A site built mostly from loops, with acidic side chains scattered among aromatic ones, poses an awkward chemical problem. A binder must cover the nonpolar surface while finding partners for the polar groups that it shields from water. The target here, a DUF3630 family protein from Bacteroidota, presented such a site to an 88-residue minibinder.

Target sequence: MKIITLHKPVNIDELYQHIHDKLNPFFHEQRNSDISFTVTNTPVGITITQPEFYEGALFTIAVQDDQLWITRNEHYVDDINSITIESILNSLFEQVSGGLGTDLVQEG

Starting binder: PSEAEIRRMSLAELKEENSRLFRALRRLGVSPVEVLMRLLPGFSEYEESPYDTDPEIMHRFLKNASEEQLREAAIILHRELMRQLAAQ

Predicted starting complex, target first:
């Protein structure tokens, strides 16, 4: 579990749309891969899945106030595709913050 | 499913079964791609770059392989999974 704070209020629907629109193009560019991930806005948060190759969600992202609560699937922490997705997500979170950066509040 | 059940699967069922076997073997720390590289004739064609990951190679295999290749792969991976489980 990782909790980060943005420097501005977060709308979960806007965050979902941002991840939904940008994750796969950035992933395909970085990995030179045609694997695509499903981004879903659910009651427990925004989930990133690929059930053909991965059990469960790779990431779950919940919003509370100006904080993001990020759960990464521990079974895949060393998987290069999961690592790539995390890097892309961090960049997208910076974009949502308006380029002001993000602060780590809690990890673990 | 048993080996006999795999031999009776449709194309769609074989793709799903190979996907399940891929996930199951990786959970046990076994690379299904390495197994198939060793045991399935022609499987190496699905590695297009030294940077391809196991999911990328498997994705290409599932997308492009014949029913016969998918059946043979599922049988190979099933046997490997049974061997791994027997060793626990």
């Amino acid at each position: 579990m990782k909790i980060i704070t943005l420097h501005k209020p977060v709308n979960i629907d806007e965050l979902y749309q941002h991840i939904h629109d940008k994750l796969n193009p950035f992933f395909h560019e970085q990995r030179n891969s045609d694997i695509s991930f499903t981004v879903t806005n659910t009651p427990v948060g925004i989930t990133i899945t690929q059930p053909e190759f991965y059990e469960g969600a790779l990431f779950t992202i919940a919003v509370q106030d100006d904080q993001l609560w990020i759960t990464r699937n521990e079974h895949y922490v060393d998987d290069i595709n999961s690592i790539t997705i995390e890097s892309i997500l961090n960049s997208l979170f910076e974009q949502v913050s308006g380029g002001l950066g993000t602060d780590l509040v809690q990890e673990g | 499913p048993s080996e006999a059940e795999i031999r009776r699967m449709s194309l769609a069922e074989l793709k799903e079964e190979n996907s399940r076997l891929f996930r199951a073997l990786r959970r046990l720390g076994v690379s299904p791609v390495e197994v198939l590289m060793r045991l399935l004739p022609g499987f190496s064609e699905y590695e297009e770059s030294p940077y391809d990951t196991d999911p990328e190679i498997m994705h290409r295999f599932l997308k492009n392989a014949s029913e016969e290749q998918l059946r043979e792969a599922a049988i190979i991976l099933h046997r490997e999974l049974m061997r791994q489980l027997a060793a626990q």

Every structure and outcome below reflects a computational view of the interface, not a laboratory measurement. Each round tested one change against the baseline, the best design up to that point.

## Round 1: R23K

The predicted effect of R23K was strongly favorable for binding. The starting design had no reliable placement on the target. In the variant, Lys23 in the binder's second helix hydrogen-bonded to the backbone of target Pro51 and lay against Glu52, Phe53, Tyr54 and Glu55. Lysine plausibly suited this loop because its flexible chain could follow the aromatic surface while bringing a positive charge near the acids. R23K became the baseline.

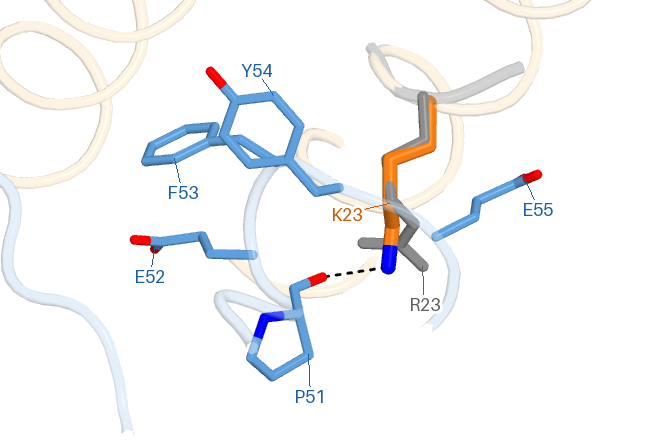
R23K is shown with the old side chain in gray, the new one in orange and target residues Pro51 through Glu55 in blue. Only one of the repeated predictions is pictured each time, with dashes for its possible hydrogen bonds; the text goes by what most predictions agree on, which may be fewer bonds.

## Round 2: E56Q

The model suggested that E56Q greatly hindered recognition of the target. Glu56, in the binder's fourth helix, had formed a salt bridge with target Arg31, hydrogen-bonded to Ser33 and Asn81, and touched Ser33 and Ile35. Glutamine, similar in size but uncharged, kept only the packing against Ser33. A new salt bridge from binder Lys63 to target Asp34 apparently could not compensate, and Glu56 stayed.

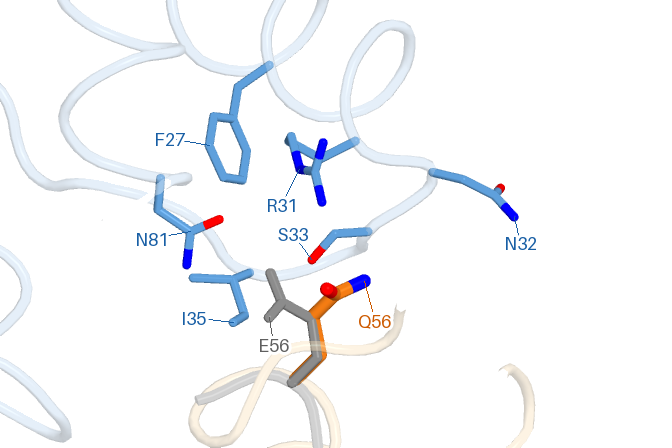
E56Q is shown with target Arg31, Ser33, Ile35 and Asn81.

## Round 3: D54E

With D54E, the binder was predicted to rank below the baseline. Neither acid at this fourth-helix position made a lasting target contact. Elsewhere, binder Lys63 gained the bridge to target Asp34, while binder Glu56 lost its hydrogen bond to target Ser33. The longer side chain may have shifted the helix, and the change was dropped.

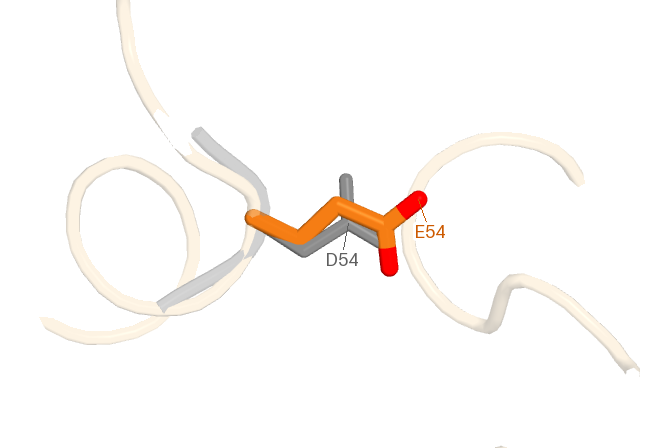
D54E is shown with no target residue near enough to draw.

## Round 4: K23F

The K23F variant's modelled engagement with the target faded sharply. Where Lys23 had lain along the target loop, no dependable binding arrangement remained. Phenylalanine offers nonpolar surface but neither a charge nor a side-chain donor for the backbone of target Pro51, which may explain the loss. Lysine was retained.

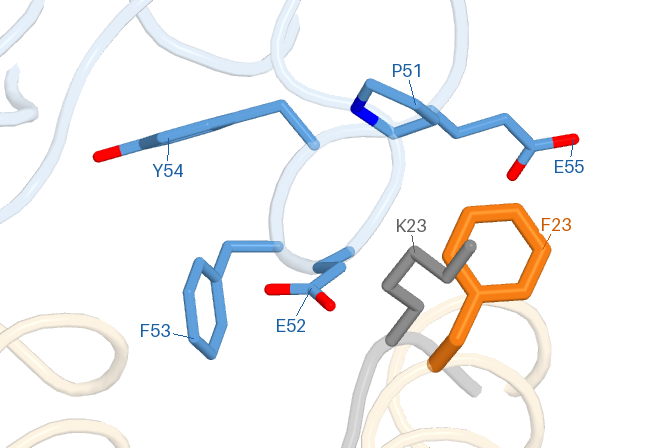
K23F is shown beside target Pro51 through Glu55.

## Round 5: P55W

The computed effect of P55W was strongly unfavorable for binding. Pro55, in the binder's fourth helix, had rested against target Phe53, whereas the variant could not be placed with confidence. The bulky indole may have crowded this contact, or the helix may have needed proline's restricted backbone. Pro55 stayed.

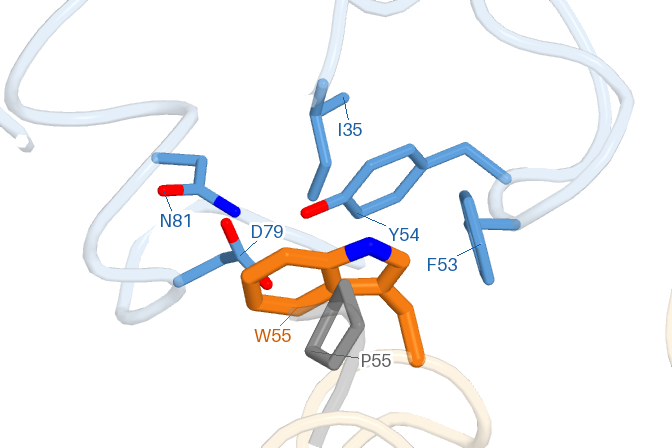
P55W is shown with target Ile35, Phe53, Tyr54, Asp79 and Asn81.

## Round 6: E56W

The model suggested that E56W severely impaired recognition. Tryptophan removed the carboxylate that had paired with target Arg31 and accepted hydrogen bonds from Ser33 and Asn81, and no convincing complex emerged. Together with E56Q, this pointed to a need for negative charge here, so the baseline stood.

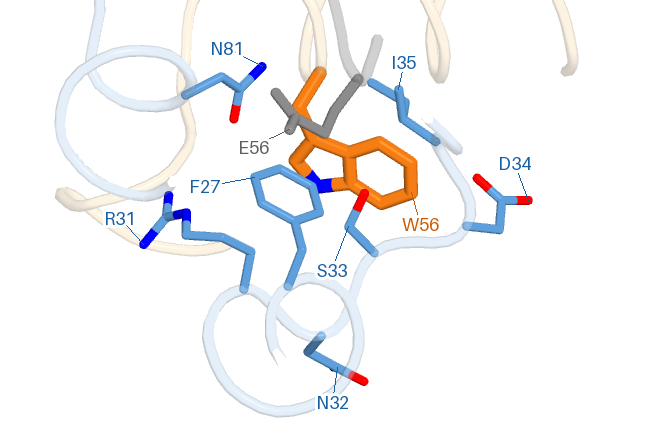
E56W is shown with target Phe27, Arg31 through Ile35, and Asn81.

## Round 7: L70I

With L70I, the binder was predicted to rank above the baseline. Neither isomer at this fifth-helix position consistently touched the target. However, binder Thr53 gained a hydrogen bond to target Asn81, while binder Leu62 lost its packing against target Glu52 and Phe53. Moving the side-chain branch may have adjusted how the binder's helices sat together, altering the interface indirectly. L70I joined R23K in the baseline.

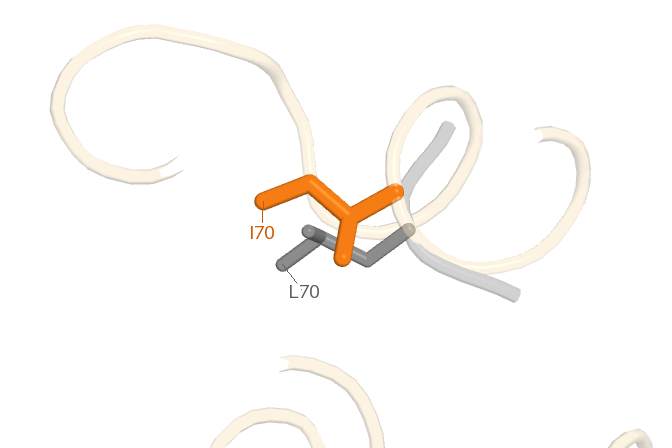
L70I is shown with no target residue within drawing range.

## Round 8: F22M

The F22M variant's predicted engagement fell steeply. Phe22, in the binder's second helix, had packed against target Phe53, and with methionine the binder's position became uncertain. Both side chains are hydrophobic, so the flat, rigid ring probably supplied a fit that a flexible chain could not. Phe22 was kept.

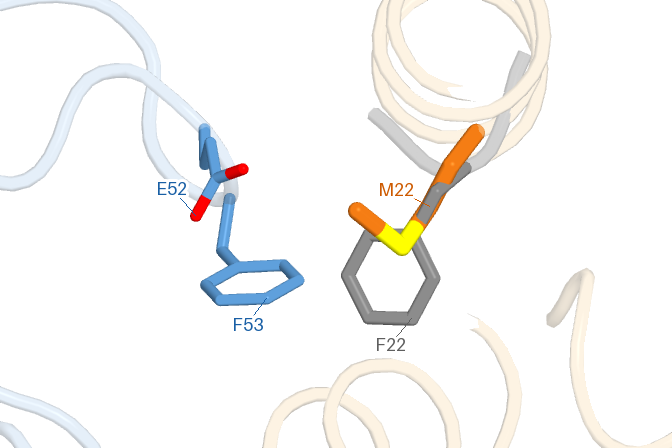
F22M is shown beside target Glu52 and Phe53.

## Round 9: K23E

The predicted effect of K23E was strongly unfavorable. Glutamate could not replace lysine's hydrogen bond to the backbone of target Pro51, and the variant found no reliable placement. Repulsion from target Glu52 and Glu55 was a likely additional cost. The change was discarded.

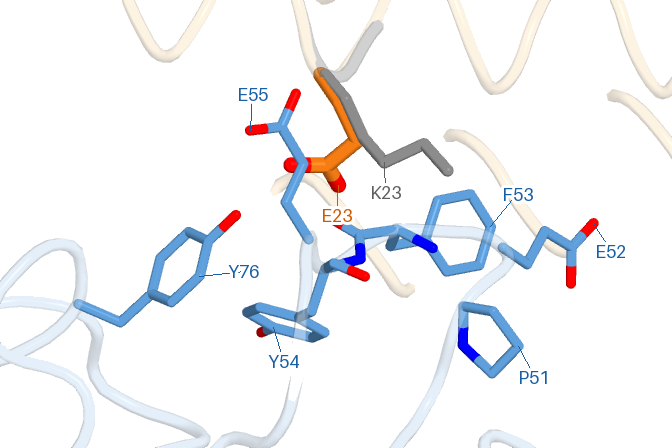
K23E is overlaid on the earlier design's pose, near target Pro51 through Glu55 and Tyr76.

## Round 10: K23R

The model suggested that K23R, which restored the starting residue while keeping Ile70, greatly hindered recognition. Arginine hydrogen-bonded to the backbone of target Glu52 as well as Pro51 and still lay against Phe53, Tyr54 and Glu55, although packing against Glu52 was lost. These contacts did not readily explain so large a decline, but positive charge alone was evidently insufficient. Lys23 stayed.

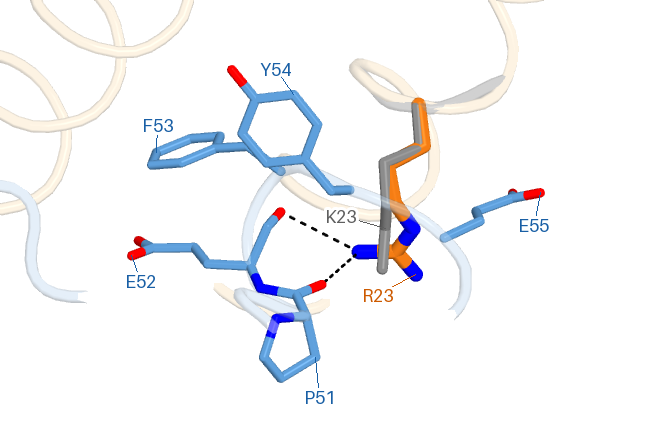
K23R is shown beside target Pro51 through Glu55.

## Round 11: P55L

With P55L, the binder was predicted to rank far below the baseline. Leucine might have replaced proline's nonpolar contact with target Phe53, yet it gave no trustworthy complex. As with tryptophan, the result suggested that proline's compact shape or backbone constraint mattered, and proline was retained.

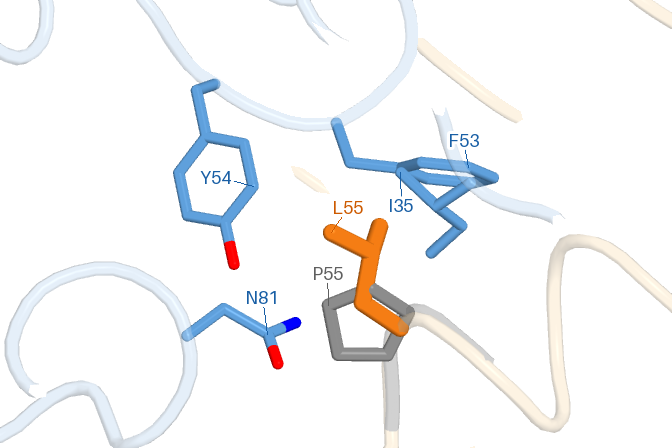
P55L is overlaid on the earlier design's pose, near target Ile35, Phe53, Tyr54 and Asn81.

## Round 12: K23G

The K23G variant's computed engagement weakened greatly. Glycine removed both the amine that reached target Pro51 and the chain that lay along Glu52 through Glu55, leaving the binding geometry unresolved. Lysine therefore seemed to contribute contacts of its own, beyond being less bulky than arginine, although glycine may also have loosened the helix. The baseline was unchanged.

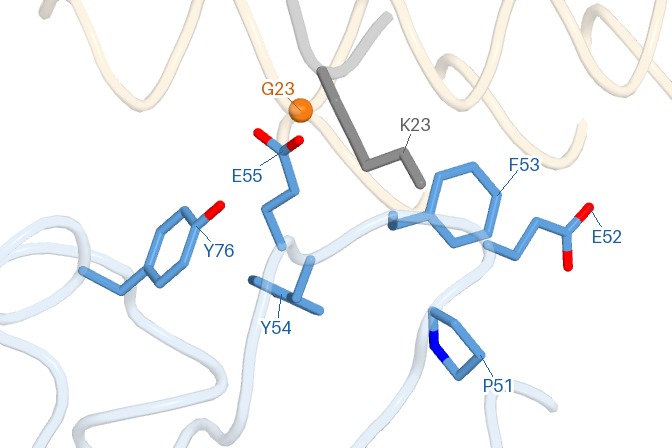
K23G is shown with target Pro51 through Glu55 and Tyr76.

## Round 13: E67P

The predicted effect of E67P was roughly neutral for binding. Neither residue at this position in the binder's fifth helix made a persistent target contact. Proline often disrupts helices but appeared to be tolerated here. It offered no clear gain and was not carried forward.

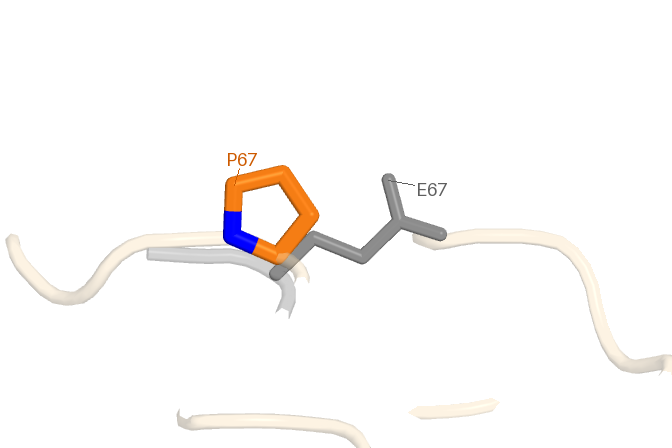
E67P is shown with no target residue close enough to include.

## Round 14: S19A

The model suggested that S19A strongly hindered recognition. Ser19, in the binder's second helix, had touched target Glu52 and hydrogen-bonded to its backbone. Alanine preserved only the packing, and binder Arg27 also ceased to pack against target His75. The small hydroxyl probably helped align the helix with the target loop, and serine was kept.

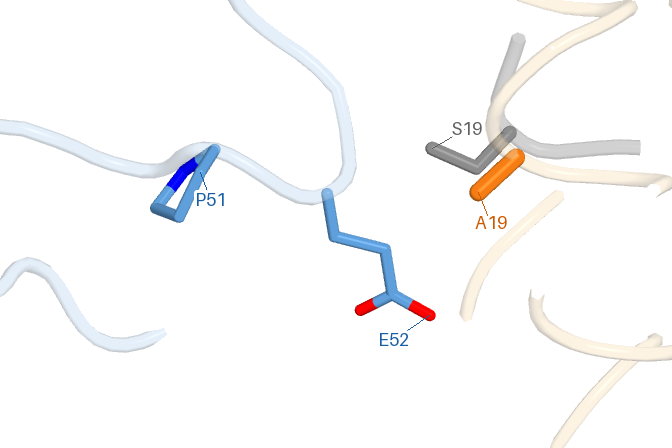
S19A is shown beside target Pro51 and Glu52.

## Round 15: M58V

With M58V, the binder was predicted to fall far below the baseline. Met58, in the binder's fourth helix, had lain against target Phe53, and the variant had no well-defined position on the target. Valine is shorter and less suited to helices, so it may have lost the necessary reach or local structure. Met58 stayed.

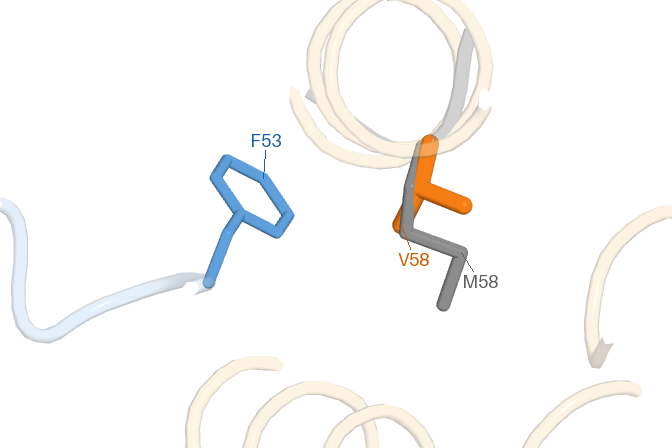
M58V is shown beside target Phe53.

## Round 16: T53S

The T53S variant's predicted engagement with the target intensified. Serine in this binder loop kept the hydrogen bond that threonine had made to target Asn81, so the contacts did not explain the gain. Removing a methyl group may have let the loop settle more easily. The change was adopted.

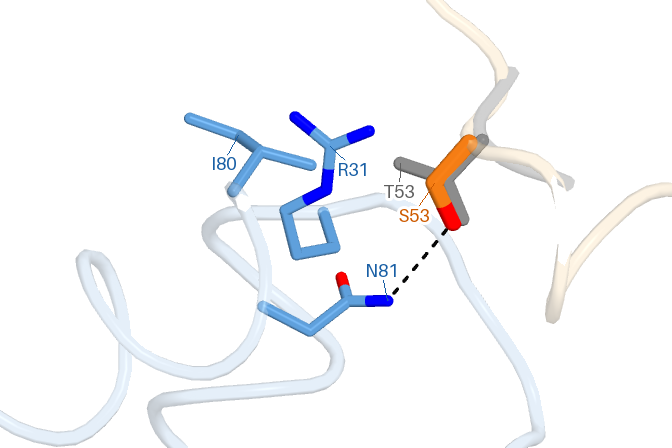
T53S is shown with target Arg31, Ile80 and Asn81.

## The resulting design

The best design carried R23K/T53S/L70I. It had a confidently modelled interface and was predicted to rank far above the starting binder.

Final binder: PSEAEIRRMSLAELKEENSRLFKALRRLGVSPVEVLMRLLPGFSEYEESPYDSDPEIMHRFLKNASEEQIREAAIILHRELMRQLAAQ

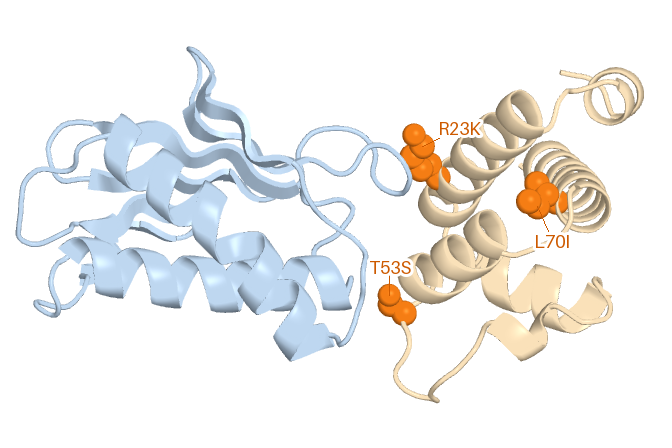
The final complex is shown with the target in pale blue, the binder in pale orange and the side chains changed by R23K/T53S/L70I as orange spheres.

The predictions favored a binder that surrounded target Phe53 with specific nonpolar shapes: the aromatic ring of Phe22, the compact Pro55 and the long, flexible Met58. They also favored donors to the neighboring target backbone, with binder Ser19 reaching Glu52 and binder Lys23 reaching Pro51. Binder position 56 called for an acid facing target Arg31, and position 53 for a small hydroxyl facing target Asn81. Away from the interface, isoleucine was preferred to leucine at position 70.

In the final model, binder Arg26, Arg27 and Lys63 also paired with target Asp79, Glu55 and Asp34, respectively. Binder His59 contacted target Asp34, Ile35 and Phe53, and the backbone of binder Tyr51 hydrogen-bonded to target Arg31, although none of these positions was varied.

The predictions argued against reshaping the side chains around target Phe53, removing the binder's Ser19 hydroxyl or Glu56 charge, lengthening its Asp54, or replacing its Lys23, even with arginine.